Substitutions in a minibinder against a sigma-70 region 2 domain protein

Target, an RNA polymerase sigma-70 region 2 domain-containing protein from unclassified Acidobacteriota: MFRSNKPSIATFRADYAKHSDFCDVFKNDTKTLYLLAFLLTTNHKESEQCFVSTVEEVLKEQSVFKEWARSWVRRRLIENAIAMVTSASHRNAQKRDLWIAGQPKTQQQCKIDTVTKLDAFERLVFVMSILERYSNWDCSLLLGCTVNKVAQARMNALRRLLDLAAPFPRVDGLPRSHGLTMSRPTHEAGALFRGDQTSIFERRMSLALIWFD

Starting design, a 94-residue minibinder: MEEPERAFRYVLSQYDGGEDAERLFRYVFSQKEAGRAMVYVIENLSDEQLRKFREVYDRQWNERKDEIQNEFEKQKYKSLRYYIDARERERRER

The two are predicted to dock like this:
Amino acid sequence: MFRSNKPSIATFRADYAKHSDFCDVFKNDTKTLYLLAFLLTTNHKESEQCFVSTVEEVLKEQSVFKEWARSWVRRRLIENAIAMVTSASHRNAQKRDLWIAGQPKTQQQCKIDTVTKLDAFERLVFVMSILERYSNWDCSLLLGCTVNKVAQARMNALRRLLDLAAPFPRVDGLPRSHGLTMSRPTHEAGALFRGDQTSIFERRMSLALIWFD
Amino acid sequence: MEEPERAFRYVLSQYDGGEDAERLFRYVFSQKEAGRAMVYVIENLSDEQLRKFREVYDRQWNERKDEIQNEFEKQKYKSLRYYIDARERERRER
């Protein structure tokens, strides 16, 4: 039997996400999506703008496989945040908020606030490659740069976060209340730098995207 | 949905082999309207274009499979593999 030039036969049947599928994603994942936007933009005003813009865009979408709905929403949020953070209208001062203003700081709160102290490009790479686990190649596509730039930024971000989280004892100062900050062994920095396995910090930060407390 | 399909057909008409297969793969992989675009591209490849696209897929997958952990990135490779395999099966049965 001769086949036509339109071979979209039963073997290519696809099931696409509907408005209700995306509504379910936003309902179930609101907190983690907002936290993701906050880590990327560093302030609540832009986080809300990014989140709302993503909702409005995604609810009109008809071209995404149903099975992709949850992960694609996260990707669209990230892409929208990248566009905001790298836009020319964003130059000058970018406001950095605390995650929870005026509240006693939990360990998770401190980690979130530490990530927001990173410079924009290193923060984007850290959130995408370490927290969201994108490959360096996929990060390079999303950010419009080379894979080597992604790898270097990832390394710089990890170095900076380690320095912020693990101060050495001061000559006349008191140690921090956590045992986590007593001294920063080079071996922990090396393991984090090599990326051979997920560090406790990286694993905790990845789980914080599902967080609440 | 006539305009997205027409744009994809234009991209395919410019496709001419190996280096173009790499560009097409990047286009499909990076497209934000990803599911429908992926289906349209793979359905409309000639037999020769499909063979070269498969070679790019295999190289990309083999280079990166051990580092791919993100759920969306995994889903894209899995979907690409599925439609390439389905298209190749259709060709063999012809």

The site centered on a helical stretch of the target bearing W68, S71, W72 and R75, which faced the binder's fifth helix. On one side, the binder's third helix met the target loop containing Q62, S63 and F65. On the other, the binder's second and fourth helices reached target W137, and the loop before its fifth helix ran along target E132 to Y134. Binding was never measured, and every structure and effect described here came from a predictive model.

Round 1. R64K shortened an arginine in the binder's fourth helix that lay against target W137. The substitution was predicted to be harmless but brought no gain, and the starting design was kept. Lysine made no lasting contact, and binder F25 and F29 also came away from W137. Arginine's flat guanidinium group may suit an indole ring better than lysine's amine does, though the difference did not show in the outcome.

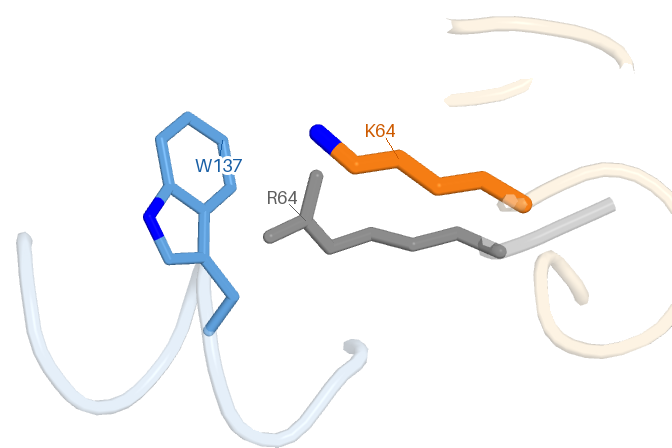
R64K beside target W137, with the old side chain in gray, the new one in orange and target residues in blue. Only one of the repeated predictions is pictured each time, with dashes for its possible hydrogen bonds; the discussion ignores those that don't recur across predictions.

Round 2. M1Q replaced the binder's first residue, which had no stable contact with the target. The variant scored level with the starting design and was set aside. Glutamine only grazed target Q62, while binder G35 and R36 lost hydrogen bonds to the backbone of target Q62 and S63. Those bonds appeared dispensable.

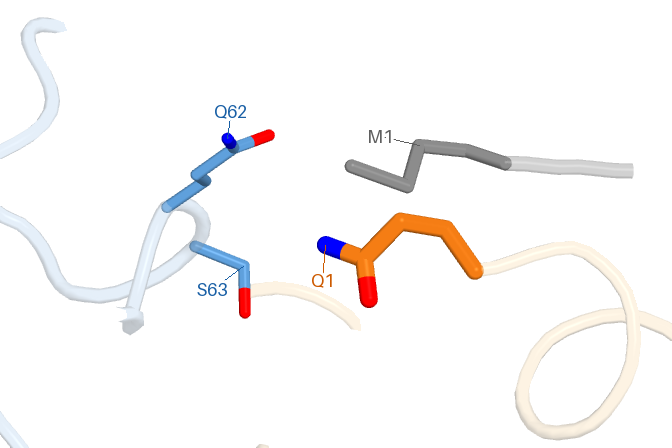
M1Q with target Q62 and S63.

Round 3. M1A trimmed the same free methionine to a methyl group. Predicted binding was essentially unchanged, and methionine stayed. Alanine made no steady contact either, and the backbone hydrogen bond between binder G35 and target S63 again disappeared. The chain end seemed to contribute little.

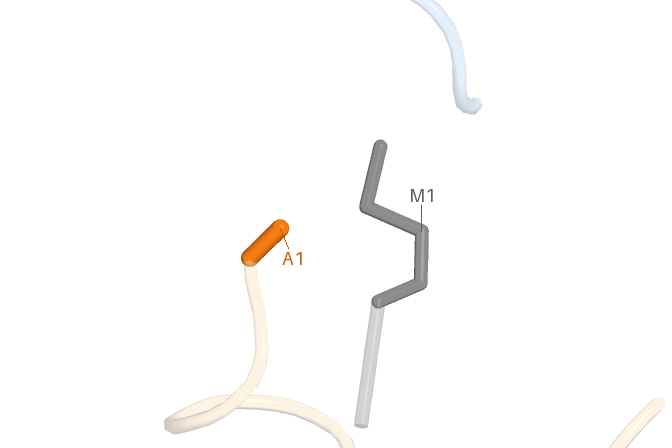
M1A, with the old binder laid onto the new pose and no target residue near enough to draw.

Round 4. E43D shortened a glutamate in the binder's third helix that brushed target S8 and F12. It was expected neither to help nor to hurt, and was not kept. Aspartate hydrogen-bonded to target S8 and T11, and binder Y82 to target R13, while binder F25 left target W137. The new polar bonds may have done little more than replace bonds to water.

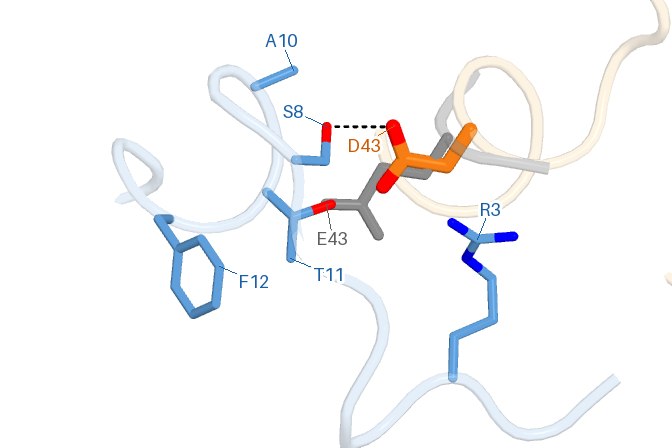
E43D near target S8, T11 and F12.

Round 5. Y83E put an acid in place of a tyrosine in the binder's fifth helix that rested on target F65. The variant scored about the same as the starting design, which remained in place. Glutamate lay against target R13 and formed a salt bridge with it, possibly making up for the lost aromatic contact.

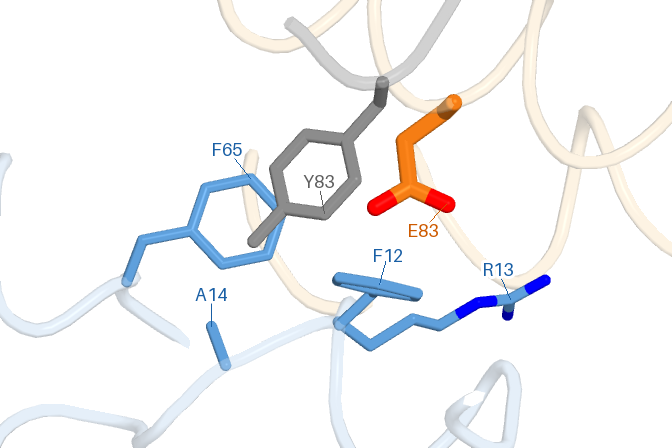
Y83E with target F12, R13 and F65.

Round 6. F72P replaced a phenylalanine early in the binder's fifth helix that nestled among target W68, S71, W72 and R75. It was predicted to diminish binding severely and was discarded. The variant could not be placed on the target with confidence, so its contacts were unknown. Proline removed the aromatic ring and, lacking a backbone NH, may also have disturbed the local fold.

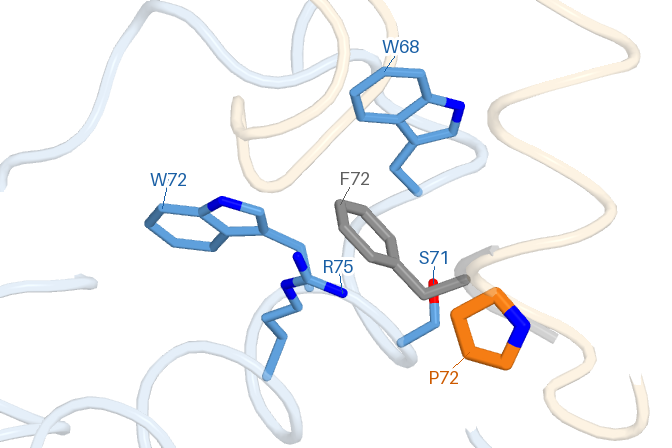
F72P laid onto the earlier design's pose, among target W68, S71, W72 and R75.

Round 7. E43K reversed the charge of the binder glutamate at the fringe of target S8 and F12. The substitution was predicted to be neutral and was not carried forward. Lysine settled against target F12, as did binder V39. With glutamate, aspartate and lysine all scoring alike, charge seemed unimportant here.

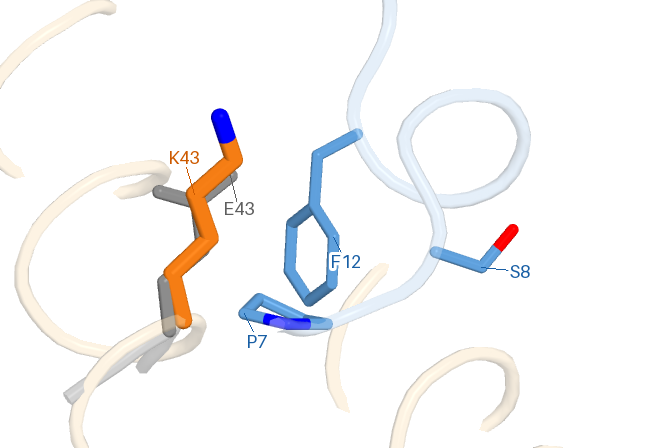
E43K with target P7, S8 and F12.

Round 8. F72S placed a small polar residue where the binder's phenylalanine had met target W68, S71, W72 and R75. This was a poorer predicted binder than the starting design, and was dropped. Serine touched target S71 and hydrogen-bonded to R75, but reached neither tryptophan, and the binder shifted. One hydrogen bond apparently could not replace a ring's broad contact with the two indoles.

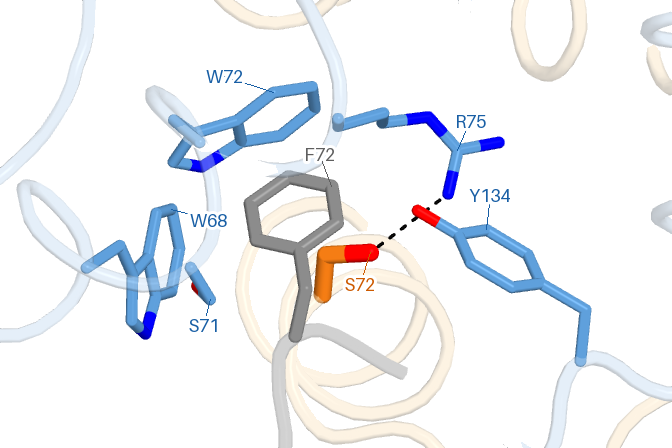
F72S with target W68, S71, W72, R75 and Y134.

Round 9. R64Y exchanged the binder arginine on target W137 for an aromatic residue. It was predicted to boost binding, and the variant became the best design so far. Tyrosine kept the contact with W137, binder Q60 joined it there, and binder K76 formed a salt bridge with target D138. Binder K32 also moved away from the like-charged target R76. A broad, uncharged ring probably suited the indole better, though these accompanying changes may have contributed.

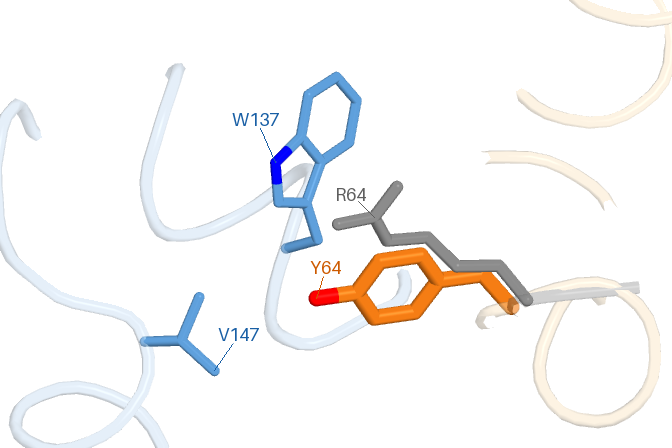
R64Y with target W137 and V147.

Round 10. R36K altered an arginine in the binder's third helix that touched target Y16 and S63 and hydrogen-bonded to the backbone of Q62 and S63. It scored on a par with the best design so far, which kept R64Y alone. Lysine preserved these interactions except for the bond to Q62, suggesting that the guanidinium group was not needed.

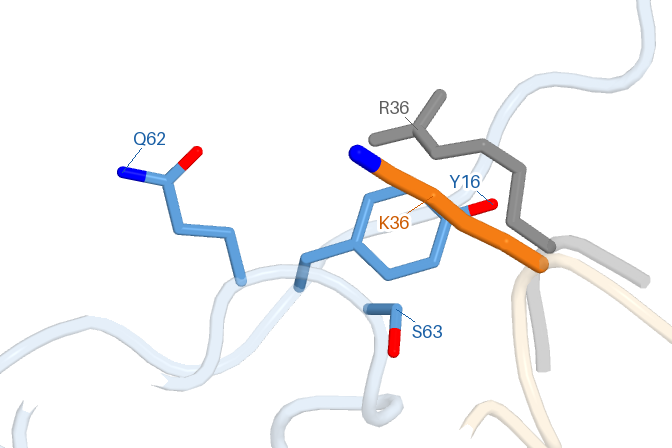
R36K near target Y16, Q62 and S63, with the old binder laid onto the new pose.

Round 11. Q75N shortened a glutamine in the binder's fifth helix that lay on target W68 and hydrogen-bonded to target S71 and the backbone of target E67. The substitution was predicted to be harmless, but offered no advantage and was left out. Asparagine retained the W68 and S71 contacts and lost the bond to E67, while binder K32 gained a salt bridge with target E57. Either amide seemed adequate.

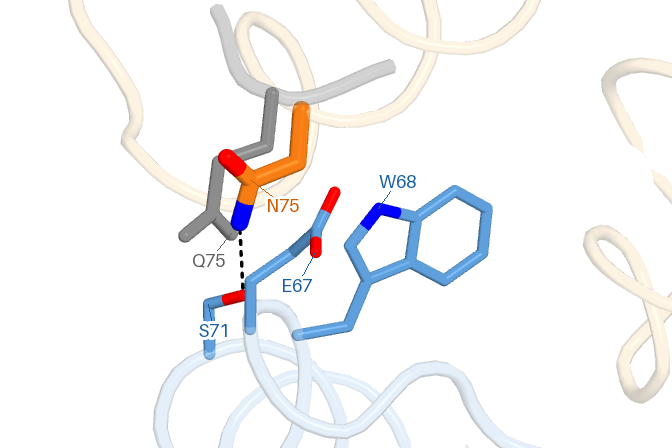
Q75N with target E67, W68 and S71.

Round 12. Y83E was tried on the R64Y design, where the binder's tyrosine touched both F12 and F65 of the target. Predicted binding again held steady, and tyrosine was retained. This time glutamate merely skimmed target I9, with no salt bridge, and binder A86 lost contact with target F12. That cast doubt on the compensation suggested in round 5; more likely, this position mattered little.

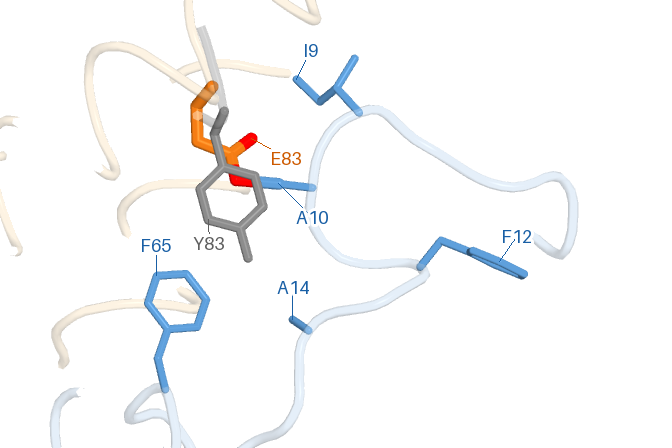
Y83E with target I9, F12 and F65.

Round 13. E93N removed a charge near the binder's C-terminus, where the glutamate had no regular partner on the target. The variant scored neither above nor below the best design so far and was not adopted. Asparagine also stayed clear of the target, as might be expected at the edge of the complex.

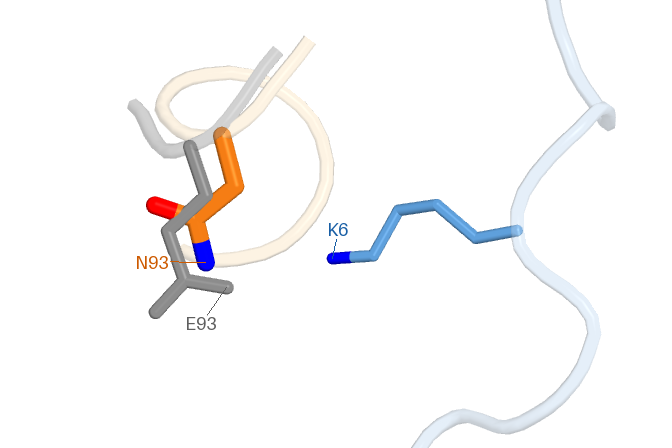
E93N with target K6.

Round 14. F72Y added a hydroxyl to the binder ring seated among target W68, S71, W72 and R75. The variant was a better predicted binder, and R64Y+F72Y became the best design so far. Tyrosine kept the same neighbors while the binder shifted. Binder K32 gained a backbone hydrogen bond to target W72 and returned to target R76, and some contacts with target S63 and Y16 were lost. Keeping the ring presumably preserved the fit, but no hydrogen bond from the hydroxyl appeared, and the contacts did not explain the gain.

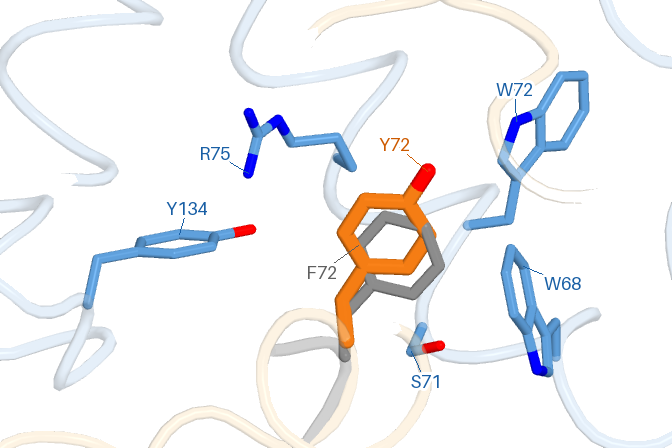
F72Y with target W68, S71, W72, R75 and Y134.

Round 15. K32R changed a binder loop lysine that lay against target R76, despite their like charges, and hydrogen-bonded through its backbone to target W72. No appreciable change in binding was predicted, so lysine stayed. Arginine kept those contacts and added salt bridges to target E57 and E61, but binder E33 also came close to E61. That repulsion may have offset the new ion pairs.

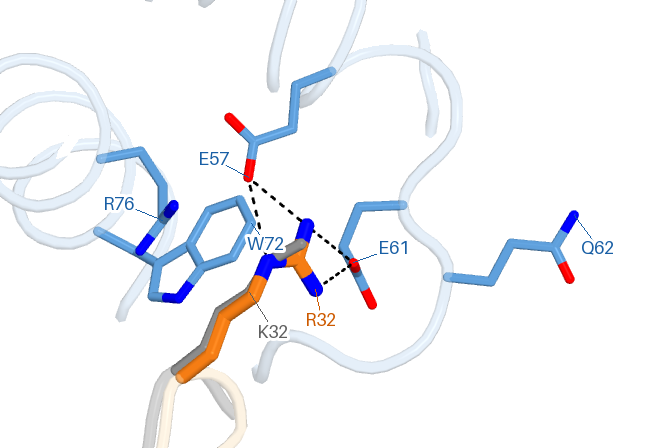
K32R with target E57, E61, W72 and R76.

Round 16. Y64H put a smaller, more polar ring in place of the binder tyrosine on target W137. It was predicted to be harmful and was rejected. Histidine held no steady contact, the binder shifted, and binder F25 also lost W137. Histidine probably lacked the reach and nonpolar surface that let tyrosine cover the indole.

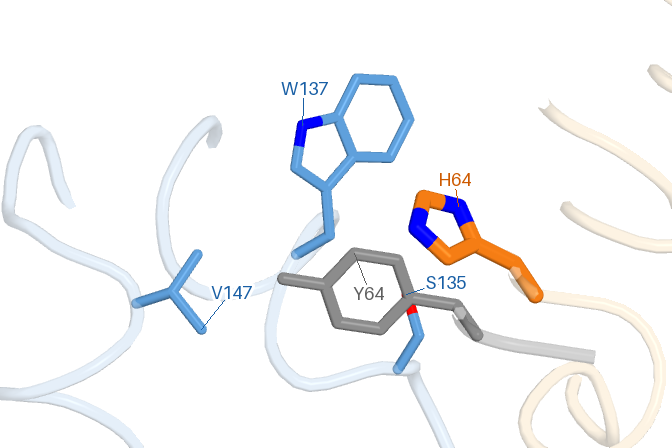
Y64H with target S135, W137 and V147.

The best design overall was R64Y+F72Y, which scored above the starting design and had a confidently predicted interface.

Final design: MEEPERAFRYVLSQYDGGEDAERLFRYVFSQKEAGRAMVYVIENLSDEQLRKFREVYDRQWNEYKDEIQNEYEKQKYKSLRYYIDARERERRER

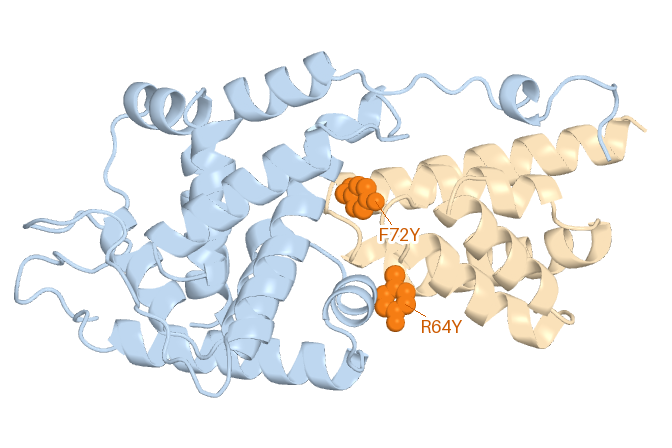
The final complex, with the target in pale blue, the binder in pale orange and the substituted side chains, Y64 and Y72, as orange spheres.

The predictions favored large aromatic side chains facing the target's tryptophans. At binder position 72, against target W68, S71, W72 and R75, tyrosine did best, followed by phenylalanine; serine and especially proline were residues to avoid. At position 64, against target W137, tyrosine was preferred to arginine and histidine, and lysine was no better than arginine. Binder F25, F29 and Q60 also met W137, while binder N70 and E73 hydrogen-bonded along target E132 to S135, but none of these was varied. Either amide served at binder position 75, and either lysine or arginine at 32 and 36. Positions 1, 43, 83 and 93 tolerated everything tried. Extra salt bridges and hydrogen bonds around the rim brought no predicted gain, so the predictions favored securing the aromatic contacts first.